Researcher: A lone tyrosine, set on a helix among lysines and small residues, marks this site on a Pseudomonas Arm DNA-binding domain-containing protein.

The target sequence is: MIDKMPTGVEMNGKQLRIWFIFNGQRCREPLEGISKVNKAAIAYADNKRRTILTEIKEGRFDYAAHFPKSPRAACSQALAALR

The starting antibody Fv is: VH: EVQLVESGGGLIQPGGSLRLSCAASGLTVSSNPMSWVRQAPGKGLEWVSVIFDNNFIVYADSVKGRFTISRDNSKNTLYLQMNSLRAEDTAVYYCARIPGEDDSWGQGTLVTVSS VL: DIQMTQSPSSLSASVGDRVTITCQASQDVGSYLNWYQQKPGKAPKLLIYDATSLRTGVPSRFSGSGSGTDFTFTISSLQPEDIATYYCQQDDELPYTFGQGTRLEIK

In silico complex, binder last:
Amino acid sequence: MIDKMPTGVEMNGKQLRIWFIFNGQRCREPLEGISKVNKAAIAYADNKRRTILTEIKEGRFDYAAHFPKSPRAACSQALAALR
Amino acid sequence: EVQLVESGGGLIQPGGSLRLSCAASGLTVSSNPMSWVRQAPGKGLEWVSVIFDNNFIVYADSVKGRFTISRDNSKNTLYLQMNSLRAEDTAVYYCARIPGEDDSWGQGTLVTVSS
Amino acid sequence: DIQMTQSPSSLSASVGDRVTITCQASQDVGSYLNWYQQKPGKAPKLLIYDATSLRTGVPSRFSGSGSGTDFTFTISSLQPEDIATYYCQQDDELPYTFGQGTRLEIK
């Protein structure tokens, strides 16, 4: 019996969040709209993380599109603009 | 007030294709988990597919590989593309906002697959 | 996939009776079990979510209990307008699954 969380999916108190590496930094983002942490919510989180990792690898990840209310989204956009 | 209105049902021969539409108002399709649920005449409910806000999609095994759920955010509309239709796909198809603490359903659209 | 089994498949009861419907999941679904009512010719309507919570606007004669694999839906005093088919549905694990339904009639 294995009931471990998928890689990069974790609890922060009662809230589900994901972590991933972007531009050399570990990013942690809570998942909005999750009212219960059931197996379907964990599957959703795992899929979102894998999508983000694919988009990062392909050079098309838009932080603000995925996390529009995150303080990190504003910072990430400013760094991209300087490049 | 939430309204979901399905369309696109009808009579089709086995092996044919149909595309169902679900026009939504009072909710944003791109911000909610949206499902298709079907009910064969005189039978119980069967969940068919869900699409989440990040385009995470899951299908029931009975339709996997034949049906495709999608949405058009600019039209606030959910779709179900049904290919390789079989007699056992005959059902009323409901568009629904499920899961959640409150549900919304359309009135359903009938798909009949018959020779 | 998680199979949901309802009992009974149909029942008749008199107005004022206490009605009990059960639902058994093939695997532990925690409390992530919903109950829907469907009247003839209509879409289903959520009555109870998360095993025990009443949807806003649902009469208090409806209740749910249970966790894990065994769940119960109760109508404390049956009313004529409660004639319907009732479905349990787990939303713990994808794919979501419904029970086969319980058809309730008035004697």
């Amino acid at each position: 019996m294995i009931d471990k969380m998928p890689t990069g999916v974790e609890m922060n108190g009662k809230q589900l969040r994901i972590w991933f590496i972007f531009n050399g930094q570990r990013c942690r983002e809570p998942l909005e709209g999750i009212s219960k942490v059931n197996k379907a919510a964990i599957a959703y989180a795992d899929n979102k993380r894998r999508t983000i990792l694919t988009e990062i690898k392909e050079g098309r990840f838009d932080y603000a599109a995925h996390f529009p209310k995150s303080p990190r989204a504003a910072c990430s956009q400013a760094l991209a603009a300087l490049r | 007030e939430v309204q979901l209105v399905e369309s696109g049902g009808g009579l089709i021969q086995p092996g044919g294709s149909l595309r169902l539409s679900c026009a939504a108002s009072g909710l944003t399709v791109s911000s909610n988990p949206m499902s298709w649920v079907r009910q064969a005449p005189g039978k119980g409910l069967e969940w068919v597919s869900v699409i989440f806000d990040n385009n995470f999609i899951v299908y029931a095994d009975s339709v996997k590989g034949r049906f495709t759920i999608s949405r058009d955010n600019s039209k606030n509309t959910l779709y179900l593309q049904m290919n390789s239709l079989r007699a056992e796909d005959t059902a009323v198809y409901y568009c629904a906002r499920i899961p959640g603490e409150d549900d919304s359903w359309g009135q359903g659209t009938l798909v009949t697959v018959s020779s | 996939d998680i199979q949901m089994t309802q009992s009974p498949s149909s029942l008749s009861a008199s107005v004022g009776d206490r009605v009990t419907i059960t639902c058994q999941a093939s695997q532990d679904v925690g409390s992530y079990l919903n109950w829907y009512q469907q009247k003839p010719g209509k879409a289903p309507k959520l009555l109870i979510y998360d095993a025990t919570s009443l949807r806003t606007g649902v009469p208090s004669r409806f209740s749910g209990s249970g966790s894990g694999t065994d769940f119960t839906f109760t109508i404390s005093s049956l009313q004529p307008e409660d004639i319907a088919t009732y479905y349990c549905q787990q939303d713990d694990e994808l794919p979501y699954t419904f029970g086969q339904g319980t058809r309730l009639e008035i004697k």

Numbering runs sequentially along each chain. How does the antibody sit?

Modeller: Every structure and binding effect here is computed, not measured. VH CDR-H2 covers that tyrosine, target Y44. VL meets the target stretch from K36 to A40, with acidic side chains facing K36 and K39.

Researcher: What does VH F56L do? This CDR-H2 phenylalanine lies against target A43, Y44 and N47.

Modeller: It is predicted to weaken binding, so the parent sequence stays. The mutant has no reliable pose, but leucine may cover this helix face less well than a flat ring.

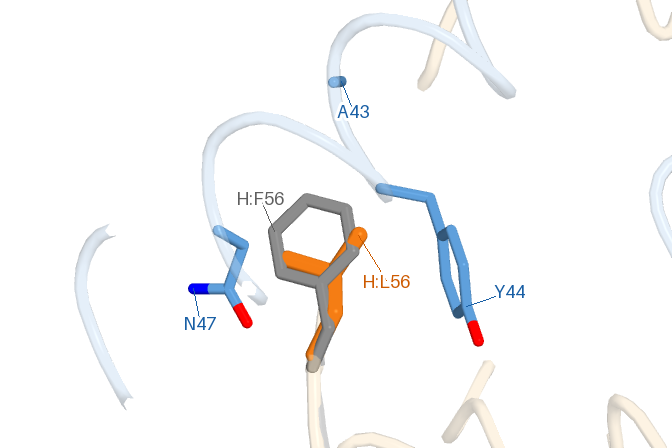
VH F56L is shown beside target A43, Y44 and N47, with the old side chain gray, the new one orange and target residues blue. Throughout, dashed lines are the polar contacts of just the one model drawn; a bond that most other predictions lack is treated as absent in the text.

Researcher: And VH F56S with VL L94F? Besides that same ring, this changes a CDR-L3 leucine resting on target A40.

Modeller: The calculation strongly disfavors the pair, and it is dropped. Again the pose is uncertain. Losing the ring is a plausible cause, though the edits aren't separated.

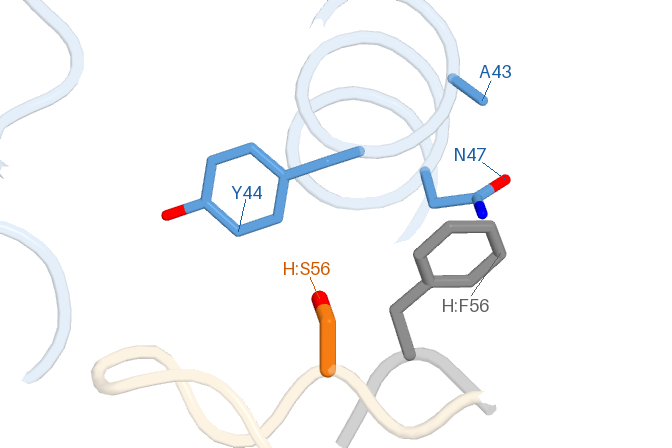
VH F56S is shown with target A43, Y44 and N47.

Researcher: VH P99A changes a CDR-H3 proline with no steady target contact. What happens?

Modeller: It is predicted to strengthen binding and becomes the parent sequence. Alanine makes no steady contact either, but VL Y32 gains a hydrogen bond to the backbone of target V37. Freeing the loop from proline's constraint may let the domains settle differently.

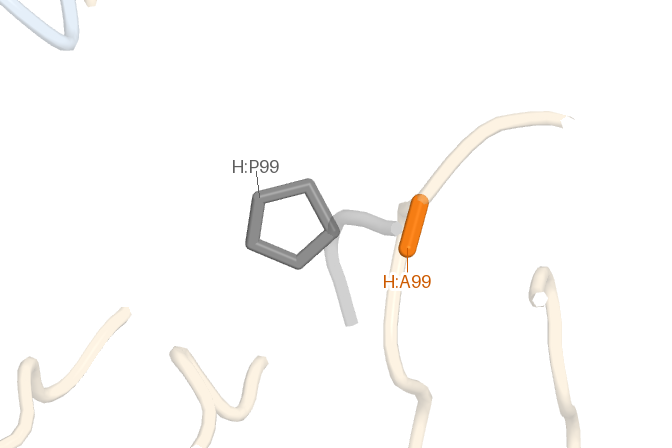
VH P99A is shown, with no target residue close enough to draw.

Researcher: What about VL D92S? This CDR-L3 aspartate hydrogen-bonds backbone to backbone with target K39 and A40. It also packs against K39, forms a salt bridge with it and bonds to its backbone through the side chain.

Modeller: Binding is predicted to weaken sharply, so aspartate stays. Serine keeps only the backbone-to-backbone bonds, while VL D91 gains packing on target K36. The carboxylate probably matters because it suits both the lysine's charge and the backbone NH at the start of the helix.

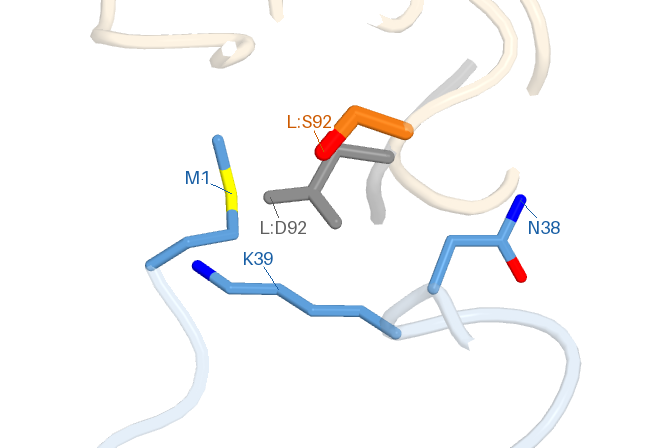
VL D92S is shown with target M1, N38 and K39.

Researcher: Take VH F56Y with VL D50G. The phenylalanine covers the helix, and the CDR-L2 aspartate forms a salt bridge with target K36.

Modeller: This mutant is disfavored by the calculation and set aside. Tyrosine keeps the ring's contacts with target A43, Y44 and N47, whereas glycine leaves K36 untouched. The missing salt bridge is the likelier cost, though the added hydroxyl could contribute.

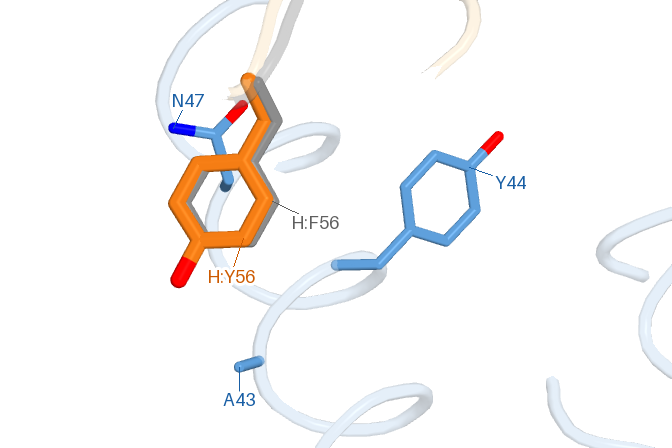
VH F56Y is shown with target A43, Y44 and N47.

Researcher: How about VH F56V with VL E93N? Along with the helix-covering ring, it replaces a CDR-L3 glutamate that packs and pairs its charge with target K39.

Modeller: The pair is predicted to weaken binding greatly and isn't kept. No dependable pose emerges, as with the other non-aromatic replacements at VH 56. That points to the ring, although the lost charge may matter too.

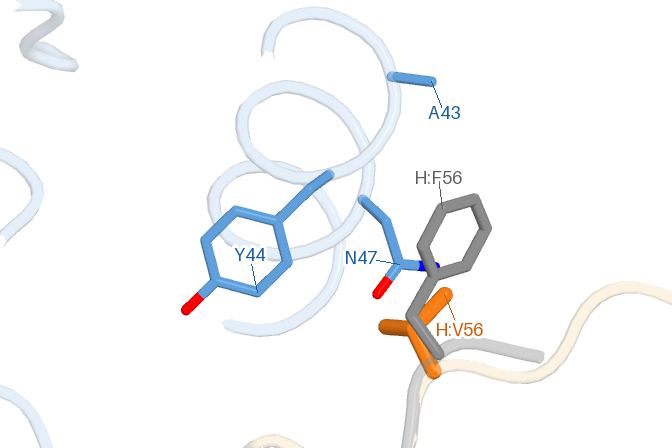
VH F56V, laid onto the earlier design's pose, is shown with target A43, Y44 and N47.

Researcher: What of VL Y32F/E93D? The CDR-L1 tyrosine lies on target K36 and N38 and bonds to the V37 backbone, and the glutamate is that K39 partner.

Modeller: The calculation favors it, making it the new parent sequence. VL F32 loses the hydrogen bond but packs across target K36, V37 and N38. VL D93 still touches K39, without the salt bridge. Ring packing may count for more here than those polar links, but neither edit can be credited alone.

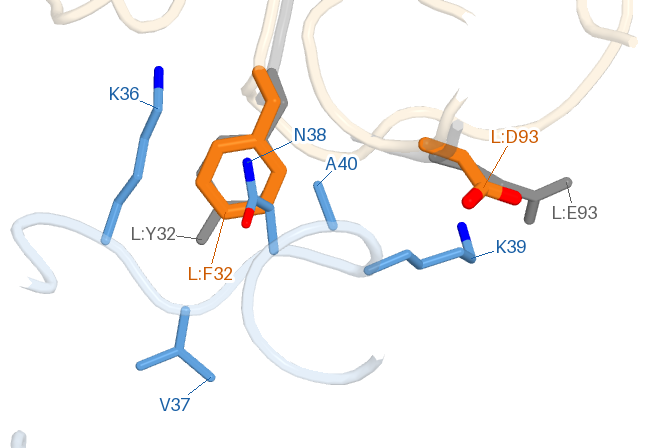
VL Y32F/E93D is shown with target K36, V37, N38, K39 and A40.

Researcher: And VL D91P/L94N? The CDR-L3 aspartate has a salt bridge to target K36 and a backbone hydrogen bond to N38, while the leucine rests on A40.

Modeller: It is heavily disfavored by the calculation, and the parent sequence stands. Proline keeps the N38 bond but loses the salt bridge, and asparagine only grazes A40. Both the lost charge pairing and the thinner nonpolar cover could be responsible.

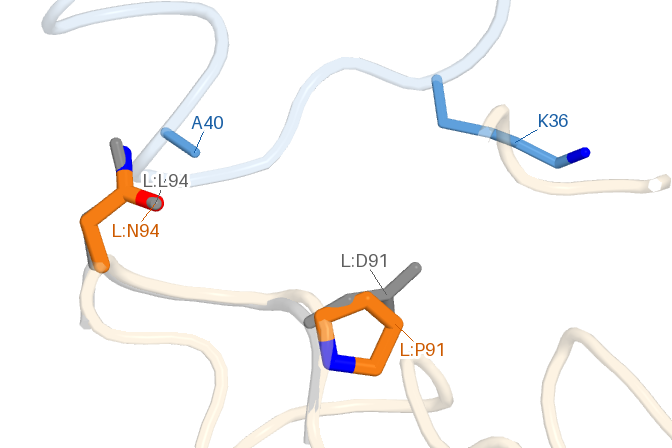
VL D91P/L94N is shown with target K36 and A40.

Researcher: What does VL G30S/L94F do? The CDR-L1 glycine has no steady target contact, and the leucine is the one on target A40.

Modeller: This mutant is predicted to strengthen binding, and both edits carry forward. Serine stays off the target, phenylalanine packs on A40, and VL D28 loses a backbone hydrogen bond to target K39. A broad ring may cover the small alanine better, though serine could help by shaping its loop. Since VL L94F is acceptable here, VH F56S looks the likelier problem in their earlier pairing.

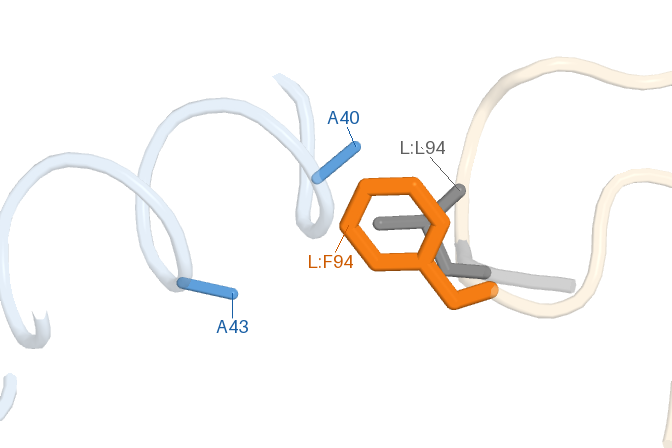
VL L94F is shown with target A40 and A43.

Researcher: Consider VH N54P. In the parent sequence, this CDR-H2 asparagine touches target Y44 and hydrogen-bonds to N47.

Modeller: Proline is favored by the calculation and joins the parent sequence. It has no steady target contact itself, and VH D53 stops packing on Y44. However, VH S31 now packs on and hydrogen-bonds to target E32, and VH F52 reaches target I34. Proline may fix the turn in a shape that seats VH closer to that target loop.

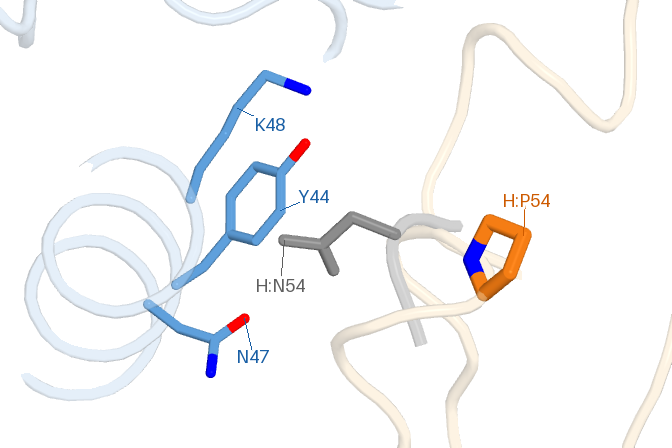
VH N54P is shown with target Y44, N47 and K48.

Researcher: What about VH F52L with VL D91Q? The CDR-H2 ring spans target I34 and Y44. The aspartate packs and pairs with K36, and its backbone bonds to N38.

Modeller: Predicted binding weakens substantially, so neither is kept. Leucine touches Y44 but misses I34, and VH S31 loses its packing on target E32. Glutamine keeps the N38 bond but offers K36 only a neutral hydrogen bond. A new bond from VL Y96 to N38 apparently cannot offset the shorter reach and lost charge, whose shares are unclear.

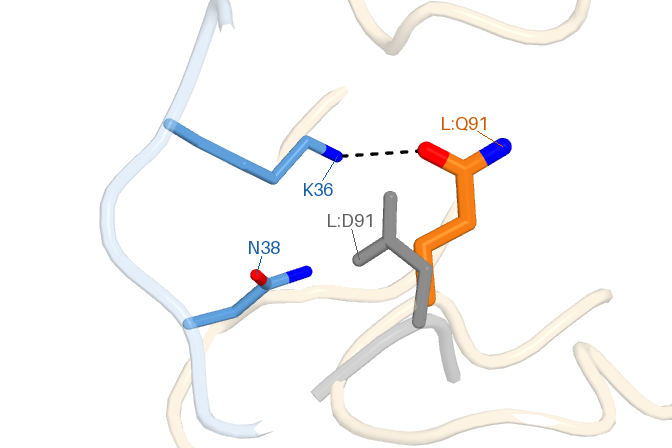
VL D91Q is shown with target K36 and N38.

Researcher: And VL V29I, at a CDR-L1 valine with no steady target contact?

Modeller: Predicted binding is essentially unchanged, and valine stays. Isoleucine also sits off the target, so its extra methyl probably matters little. VH S31 loses its packing on target E32 at no evident cost.

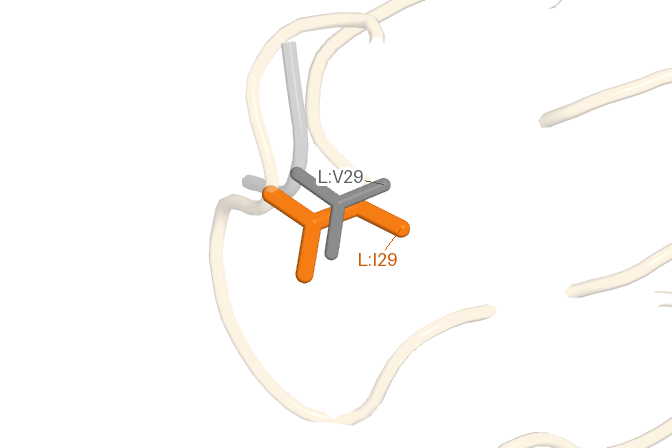
VL V29I is shown, with no target residue near enough to draw.

Researcher: How does VH G100W with VL D92F fare? The CDR-H3 glycine just brushes target S35 and K36. The aspartate now has its hydrogen bonds to K39 and A40 and its packing on K39, but no salt bridge.

Modeller: The calculation disfavors this mutant, and it is left behind. Tryptophan packs on target G33 and S35, and VL D93 gains a salt bridge to K39, while VH S31 loses its packing on E32. Phenylalanine keeps the backbone-to-backbone bonds and K39 packing, but lacks the side-chain hydrogen bond. That loss may outweigh the gains, or tryptophan may strain its loop.

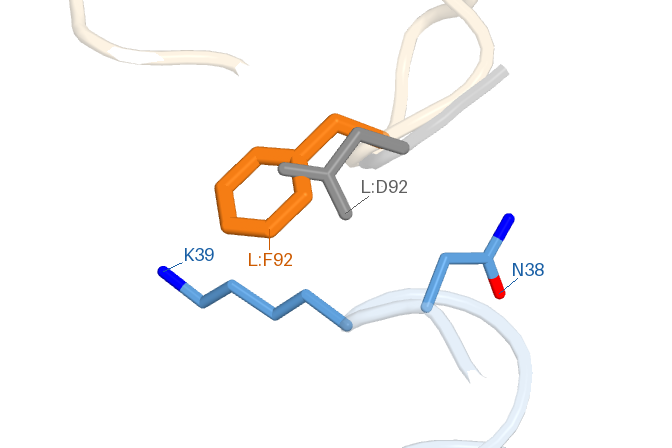
VL D92F is shown with target N38 and K39.

Researcher: What happens with VH F52K, at the ring spanning target I34 and Y44?

Modeller: It is predicted to weaken binding severely, so phenylalanine remains. Lysine touches Y44 but not I34. VH S31 loses its contacts with target E32, and VH D53 its salt bridge to K48. A flexible, positive side chain seems a poor fit for this nonpolar patch, and the ring may help position its neighbors.

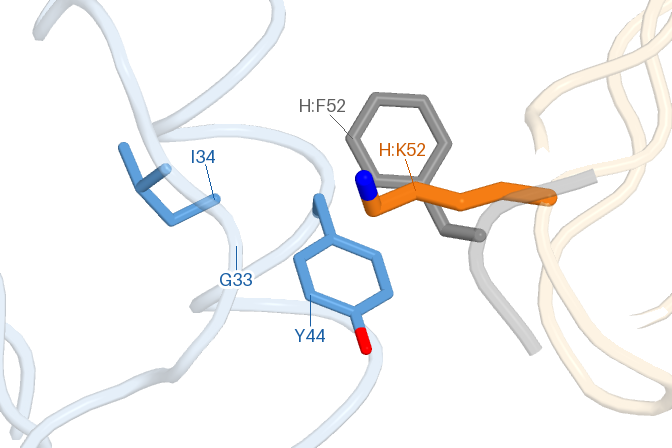
VH F52K is shown with target G33, I34 and Y44.

Researcher: And VL D92T/Y96G? The aspartate grips target K39 and bonds to the A40 backbone, and the CDR-L3 tyrosine lies against A40.

Modeller: The pair is strongly disfavored by the calculation and is not adopted. Threonine, like serine, keeps only the backbone-to-backbone bonds. Glycine loses contact with A40, and VH S31 stops packing on target E32. Both edits remove contacts, so both may contribute.

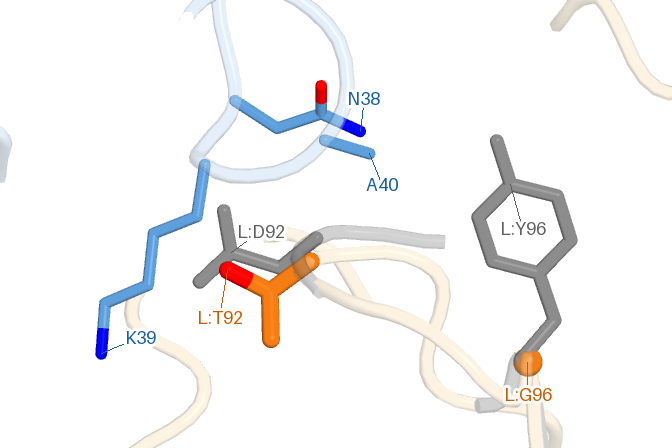
VL D92T/Y96G is shown with target N38, K39 and A40.

Researcher: Which design comes out best overall?

Modeller: The one with VH N54P/P99A and VL G30S/Y32F/E93D/L94F. It is predicted to bind far more strongly than the start, with a confidently modelled interface.

Its sequence is: VH: EVQLVESGGGLIQPGGSLRLSCAASGLTVSSNPMSWVRQAPGKGLEWVSVIFDPNFIVYADSVKGRFTISRDNSKNTLYLQMNSLRAEDTAVYYCARIAGEDDSWGQGTLVTVSS VL: DIQMTQSPSSLSASVGDRVTITCQASQDVSSFLNWYQQKPGKAPKLLIYDATSLRTGVPSRFSGSGSGTDFTFTISSLQPEDIATYYCQQDDDFPYTFGQGTRLEIK

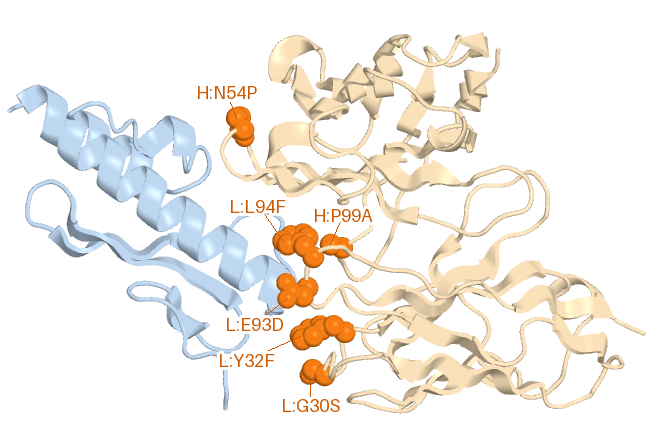
The final complex is shown with the target pale blue, the binder pale orange and the side chains that differ from the start as orange spheres.

Researcher: So what does this target want from a binder?

Modeller: The predictions favor aromatic cover and well-placed acids. Rings at VH 52 and 56 span target I34 and the helix around Y44, with VH D53 bonding to Y44 and K48. Aspartates at VL 50 and 91 pair with target K36, and VL D92 holds the K39 backbone. Rings at VL 32, 94 and 96 cover the K36 loop and A40, though evidence for those, and for VL 50 and 91, comes from paired edits.

Proline at VH 54 and alanine at VH 99 are favored without steady target contacts, probably through loop shape. The calculations argue against non-aromatic residues at VH 52 or 56, removing the acids at VL 50, 91 or 92, and thinning the cover on A40. A salt bridge from VL 93 appears dispensable.